The starting design was a nanobody set against a dinitrogenase iron-molybdenum cofactor biosynthesis protein from Spirochaetota. All structures and binding outcomes described here were computed rather than measured.

Target sequence: MKTAIPTNDKISISNVFGRAEYFAIFDESGIVEILDNRENAKLPGGAGINTAQALIKNEVNRIITIDFGPKAKDTIKDRNIEVIMVKEEKTINDLIKQYK

Starting nanobody: QVQLVESGGGSVQAGGSLRLSCAASGTTISNYNMGWFRQAPGKEREGVAALFTSDGSAYYADSVKGRFTVSLDNAKNTVYLQMNSLKPEDTALYYCAAIDASEGKVSLRDGYDYWGQGTQVTVSA

Computed backbone of the complex, before any changes:
């Protein structure tokens, strides 16, 4: 299972989804990839759609995020992708320990 | 045509330091994102560090965080792995690897197109 977490600093979860600069992607063994999302983050519009599409392309099965907009939700609605909403800022390592 | 050559390996006592080098030829190293991997006898190869060459940002495996640092010297077409506070469990054959920077990612698992032949690091108790 591949789980993606938006992050701007590779340490903490970002408050935003579509305009996050990076995604940390982890599985049962820990973080396996860091995805550079800065081209999507800079888009004048459609950042949520394009970011969701990038996660689909990278075969992500689960997203852990503080924010997840309706256009991103619509983009993944027919995919087998779980979205876990979290309420508070946490480190990526804490989230990996909780959800791996 | 692209070749990666590791150097700087050797024997050191626990607590010591070594700096590994990965020199690229046949290409400009900044066209790639880079990874460092290691393989101990009888174990699977594992990623230890990864580097986005565009801005020098890096990611490390938990087992080496705070002890290992990756860096880039564009003028020498070389990536380095500074290894401090070495432990016997760091003993392994160390490889560098390159993936086209246009892929927009780095990995501690696989997906790299070019690999070096490795340099041996041995850490005695």
């Amino acid at each position: 299972m591949k789980t993606a977490i938006p992050t701007n600093d590779k340490i903490s979860i970002s408050n935003v989804f579509g305009r996050a600069e990076y995604f940390a992607i982890f599985d049962e063994s820990g973080i396996v990839e860091i995805l550079d999302n800065r081209e999507n983050a800079k888009l004048p519009g459609g950042a949520g759609i394009n970011t969701a599409q990038a996660l689909i392309k990278n075969e992500v099965n689960r997203i852990i995020t503080i924010d997840f907009g309706p256009k991103a939700k619509d983009t993944i609605k027919d995919r087998n992708i779980e979205v876990i909403m979290v309420k508070e800022e946490k480190t990526i390592n804490d989230l990996i320990k909780q959800y791996k | 045509q692209v070749q990666l050559v590791e150097s700087g390996g050797g024997s050191v006592q626990a607590g010591g330091s070594l700096r590994l080098s990965c020199a690229a030829s046949g290409t400009t190293i900044s066209n790639y994102n880079m990874g460092w991997f290691r393989q101990a006898p009888g174990k699977e190869r594992e990623g230890v560090a990864a580097l986005f060459t565009s801005d020098g940002s890096a990611y490390y495996a938990d087992s080496v965080k705070g002890r290992f640092t990756v860096s880039l010297d564009n003028a020498k077409n070389t990536v380095y792995l500074q290894m401090n506070s070495l432990k016997p469990e760091d003993t392994a054959l160390y490889y560098c690897a390159a993936i086209d920077a246009s892929e927009g990612k780095v990995s501690l698992r696989d997906g790299y197109d070019y690999w070096g032949q490795g340099t041996q690091v041995t850490v005695s108790a």

Residues are numbered sequentially along each chain, not by an antibody scheme. CDR3 lay along a target strand, with backbone hydrogen bonds from Gly104, Val106 and Leu108 to the target's Asp36, Ile34 and Val32. Its Lys105 and Arg109 formed salt bridges with target Glu33 and Asp27. From CDR2, Phe52 and Tyr59 rested against target Ile34, while Asp55 paired with target Arg38.

## Ser107 to glycine

With glycine in place of Ser107 in CDR3, the nanobody was predicted to bind more weakly. Serine had hydrogen-bonded to the backbone of target Val32, and the variant could not be placed reliably. Glycine removes the side chain and may have loosened the loop. The start remained the working design.

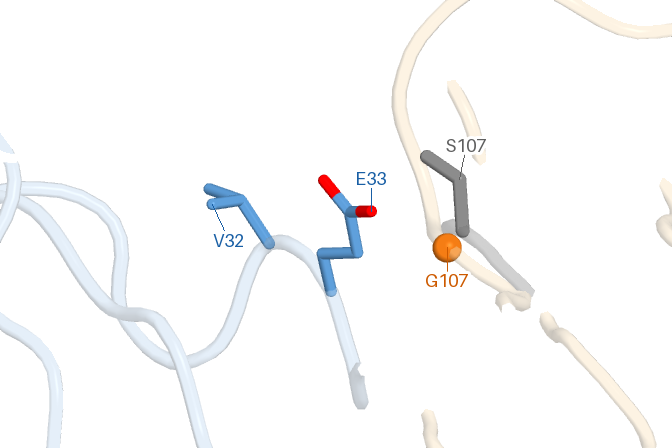
Glycine in place of Ser107 near Val32 and Glu33, with the old side chain gray, the new residue orange and target residues blue. The close-ups each come from a single predicted structure, whose polar contacts are dashed; the text follows the consensus of the predictions, so the two can differ.

## Lys105 to isoleucine

Isoleucine in place of Lys105 in CDR3 was inferior by the score and was dropped. Lysine had lain across target Glu33 and Leu35 while pairing with the glutamate's charge. Isoleucine is greasy but cannot make that salt bridge, perhaps explaining why no dependable pose emerged.

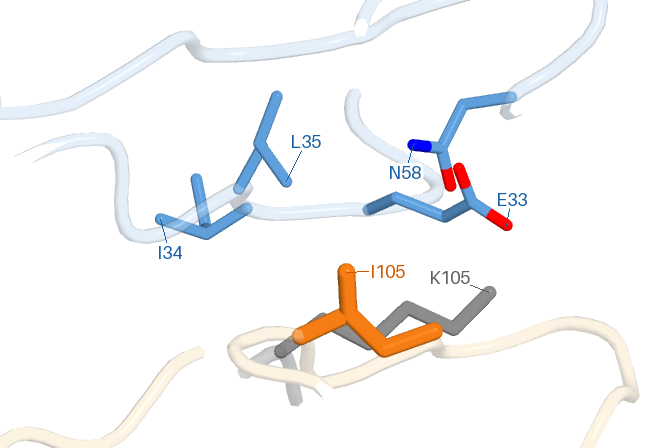
Isoleucine in place of Lys105, with target Glu33, Leu35 and Asn58.

## Gly104 to arginine

Arginine in place of Gly104 gave a variant predicted to bind more tightly, and it became the working design. The backbone bond to target Asp36 survived, and the new side chain reached Glu39 on a target helix, adding packing and a salt bridge. These apparently outweighed Arg109's lost hydrogen bond to target Ser29.

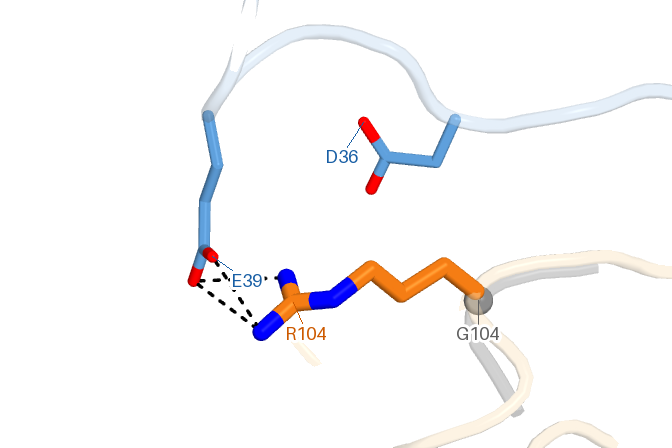
Arginine in place of Gly104, with target Asp36 and Glu39.

## Ser107 to leucine

Leucine in place of Ser107 was superior by the score and was carried forward. It traded serine's hydrogen bond to target Val32 for packing against target Glu33. The binder's Leu108 also gained contact with target Ile31, and framework Asp62 bonded to target Asn93, although Arg109 lost its salt bridge. Alongside the glycine result, this suggested that covering the strand mattered more than the hydroxyl.

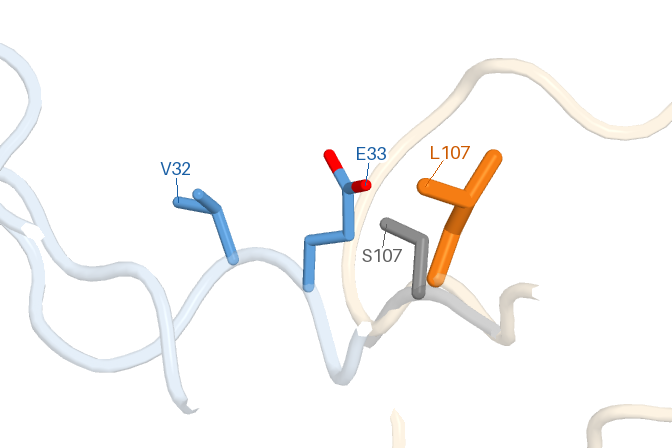
Leucine in place of Ser107, with target Val32 and Glu33.

## Phe52 to proline

Proline in place of Phe52 in CDR2 made binding far less likely, by the model, and was rejected. The phenyl ring had covered target Tyr22, Ile34 and Asp36; without it, the placement became uncertain. Proline offers much less surface and constrains the backbone, and either could have been responsible.

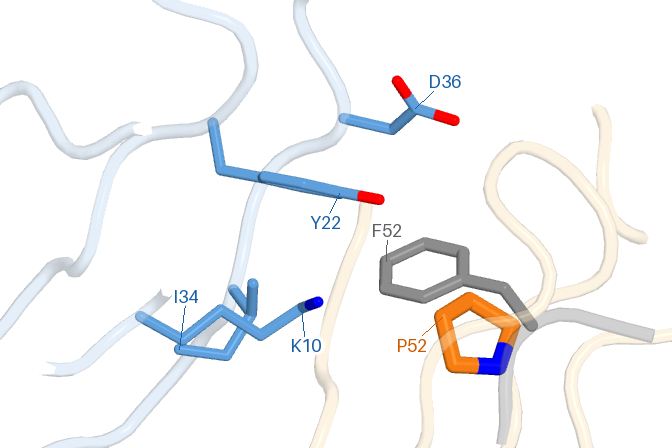
Proline in place of Phe52, laid onto the earlier pose, with target Tyr22, Ile34 and Asp36.

## Leu108 to phenylalanine

Phenylalanine in place of Leu108 was predicted to bind much more weakly, so leucine stayed. Leucine had nestled against target Ile31 and Val32, with a backbone bond to the latter. In the variant the nanobody shifted, and the ring found no lasting contact. A broad, rigid side chain probably did not fit there.

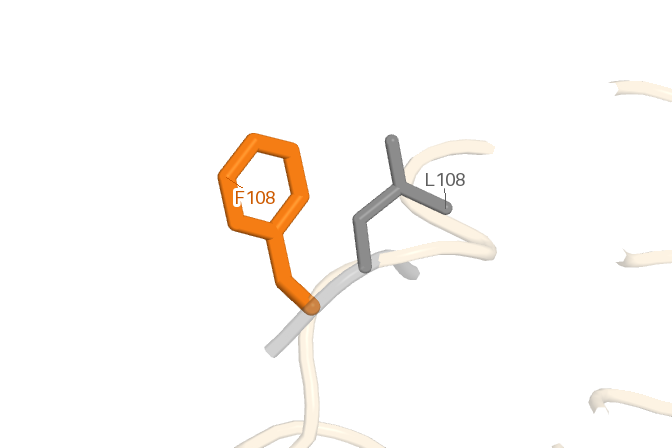
Phenylalanine in place of Leu108, with the old binder laid onto the new pose and no target residue close enough to draw.

## Ser57 to glutamate

The variant with glutamate in place of Ser57 in CDR2 was far inferior by the score and was discarded. Serine had hydrogen-bonded to target Lys10 and Tyr22. Although a negative charge might seem suited to the lysine, the model settled on no trustworthy arrangement, possibly because glutamate was too large.

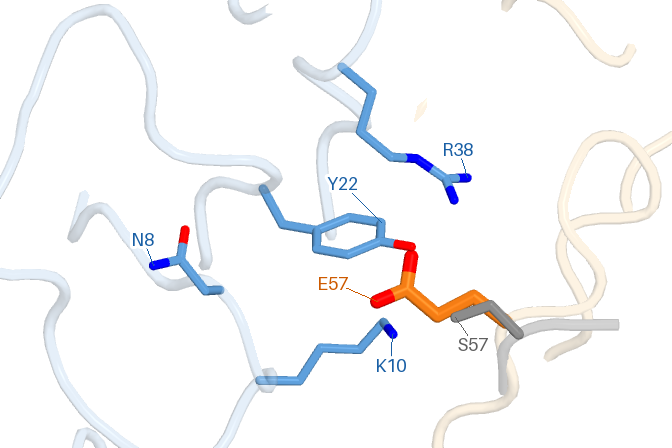
Glutamate in place of Ser57, laid onto the earlier pose, with target Lys10, Tyr22 and Arg38.

## Asp55 to leucine

With leucine in place of Asp55 in CDR2, predicted binding was much weaker, and the working design stood. The salt bridge to target Arg38 disappeared, and leucine made no consistent contact. The nanobody moved, losing hydrogen bonds from both Ser57 and Arg109, so the charge pair had probably helped hold the whole pose.

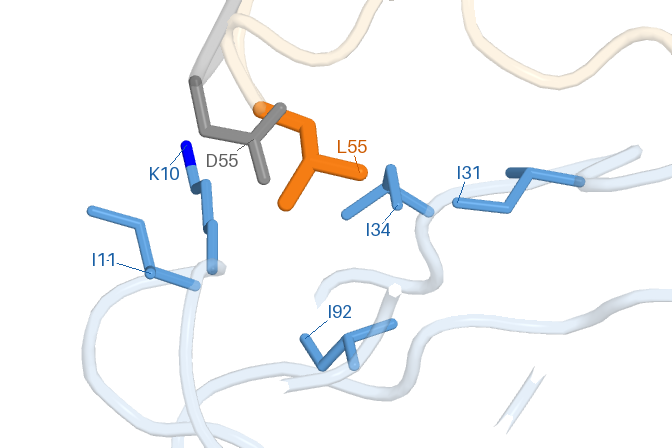
Leucine in place of Asp55, with the old binder laid onto the new pose and target Lys10, Ile31 and Ile34 drawn.

## Leu107 to arginine

Arginine in place of Leu107 was more likely to bind, by the model, and joined Arg104 in the working design. Where leucine had only leaned against target Glu33, arginine formed a salt bridge. Arg109 regained its pairing with target Asp27 while losing hydrogen bonds to the target backbone, and Leu108 lost side-chain contact with target Val32. A long, positive side chain seemed to suit this acidic spot.

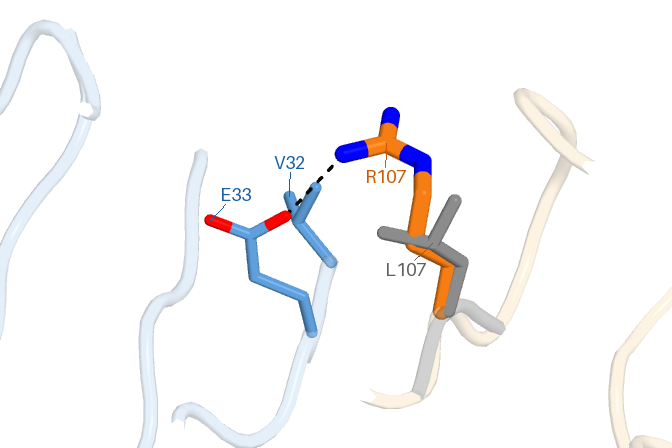
Arginine in place of Leu107, with target Val32 and Glu33.

## Leu108 to methionine

Methionine in place of Leu108 was predicted to tighten binding and was kept. Both residues touched target Ile31 and made the backbone bond to target Val32, so the contacts did not explain the gain. A flexible, unbranched chain may have settled where phenylalanine's ring could not.

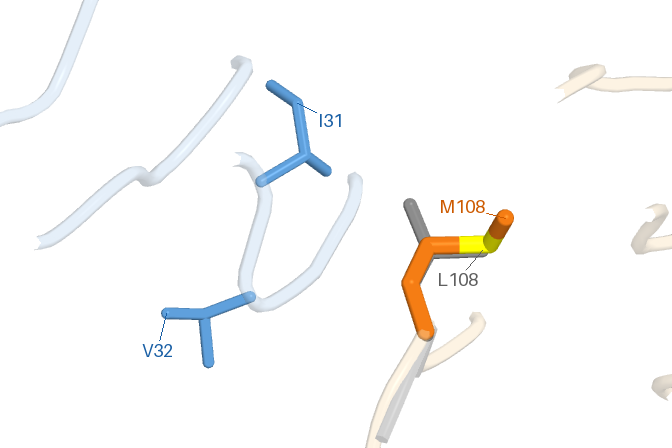
Methionine in place of Leu108, with target Ile31 and Val32.

## Tyr59 to arginine

Arginine in place of Tyr59 in CDR2 proved far inferior by the score and was not retained. Tyrosine had spanned target Lys10, Ile31 and Ile34. Arginine still touched Ile34 and bonded to the backbone of Lys10, but left Ile31, and two CDR3 residues lost packing. This largely hydrophobic patch beside a lysine probably preferred a ring to another positive charge.

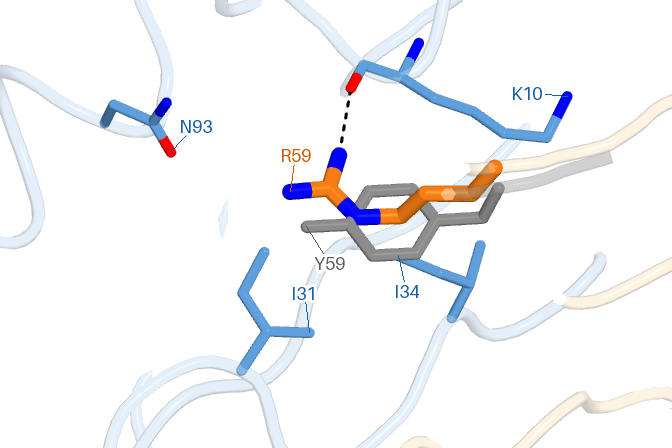
Arginine in place of Tyr59, with target Lys10, Ile31 and Ile34.

## Lys105 to tyrosine

Tyrosine in place of Lys105 left the nanobody much less likely to bind, by the model, and lysine stayed. The ring preserved packing against target Glu33 and Leu35, but the salt bridge and a hydrogen bond to target Asn58 vanished, and Met108 lost touch with target Ile31. As with isoleucine, bulk apparently could not substitute for the charged tip.

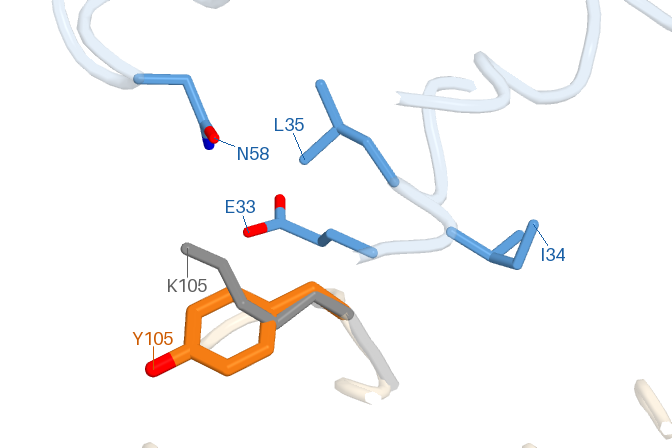
Tyrosine in place of Lys105, with target Glu33, Leu35 and Asn58.

## Ser57 to isoleucine

Weaker binding was predicted for isoleucine in place of Ser57, and it was set aside. Serine's hydrogen bonds to target Lys10 and Tyr22 gave way to glancing contact with those residues and Arg38. Taken with glutamate, this pointed to a site suited to a small hydroxyl side chain.

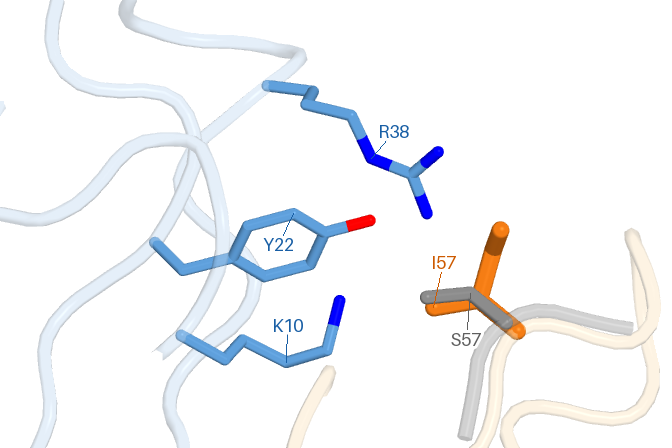
Isoleucine in place of Ser57, with target Lys10, Tyr22 and Arg38.

## Arg104 to glycine

Glycine in place of Arg104, a return to the starting residue, was inferior by the score, so arginine remained. The backbone bond to target Asp36 persisted, but contact with target Glu39 was lost. By then that contact was packing without a salt bridge, suggesting that arginine's reach was useful in itself.

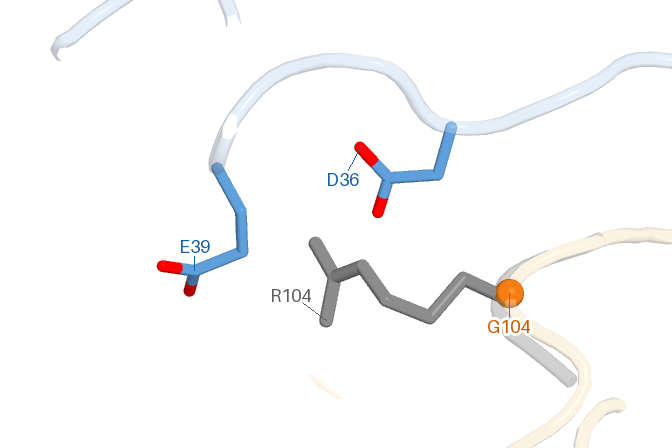
Glycine in place of Arg104, with target Asp36 and Glu39.

## Arg109 to tyrosine

Tyrosine in place of Arg109 in CDR3 was less likely to bind, by the model, and was not adopted. It still lay against target Val32, but gave up arginine's salt bridge to target Asp27 and hydrogen bonds to the backbone of target Gly30 and Ile31. Met108's added contact with Val32 apparently did not compensate.

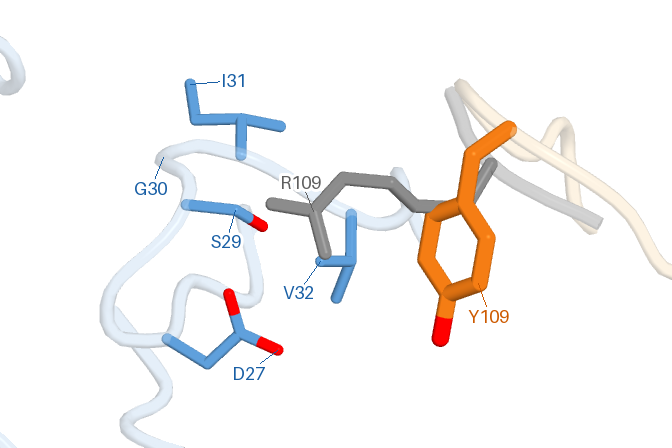
Tyrosine in place of Arg109, with target Asp27, Gly30, Ile31 and Val32.

## Val106 to phenylalanine

Phenylalanine in place of Val106 in CDR3 was predicted to weaken binding greatly and was rejected. Valine had met target Ile34 through both its side chain and a backbone hydrogen bond. The variant had no reliable pose, plausibly because the ring crowded the middle of the strand pairing.

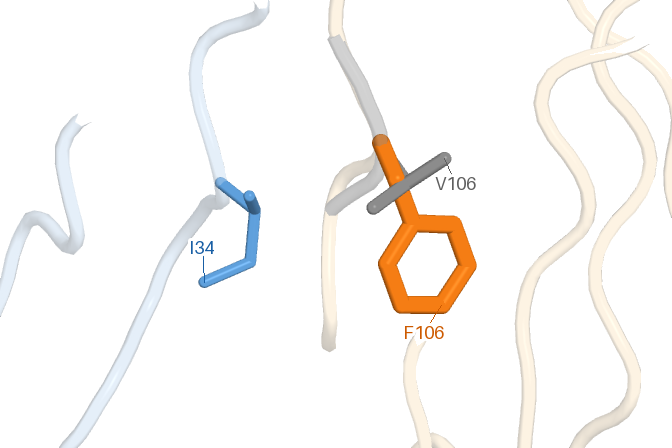
Phenylalanine in place of Val106, with target Ile34.

The best design overall carried arginine in place of both Gly104 and Ser107, and methionine in place of Leu108. It was far superior to the start by the score, and its interface was predicted with confidence.

Final nanobody: QVQLVESGGGSVQAGGSLRLSCAASGTTISNYNMGWFRQAPGKEREGVAALFTSDGSAYYADSVKGRFTVSLDNAKNTVYLQMNSLKPEDTALYYCAAIDASERKVRMRDGYDYWGQGTQVTVSA

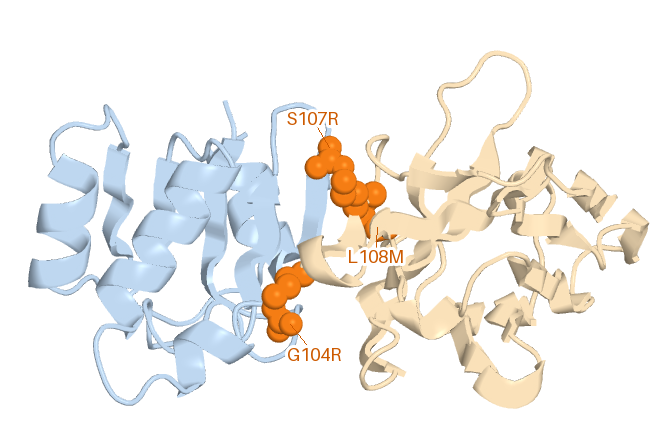
The final complex, with the target pale blue, the binder pale orange and the side chains that differ from the start as orange spheres.

Against this target, the predictions favored a CDR3 paired by backbone hydrogen bonds with the strand from Val32 to Asp36. They favored long, positive side chains facing the target's acids: Arg104 at Glu39, Lys105 and Arg107 at Glu33, and Arg109 at Asp27, although Arg107 also lay near the like-charged target Lys2. Between these, the binder did best with compact Val106 against target Ile34 and flexible Met108 against target Ile31.

In CDR2, the model preferred aromatic Phe52 and Tyr59 over the patch around target Ile34, Asp55 opposite target Arg38, and small, polar Ser57 between target Lys10 and Tyr22. It disfavored removing those rings, enlarging position 57, neutralizing 55, 105 or 109, leaving glycine at 104 or 107, and putting phenylalanine at 106 or 108.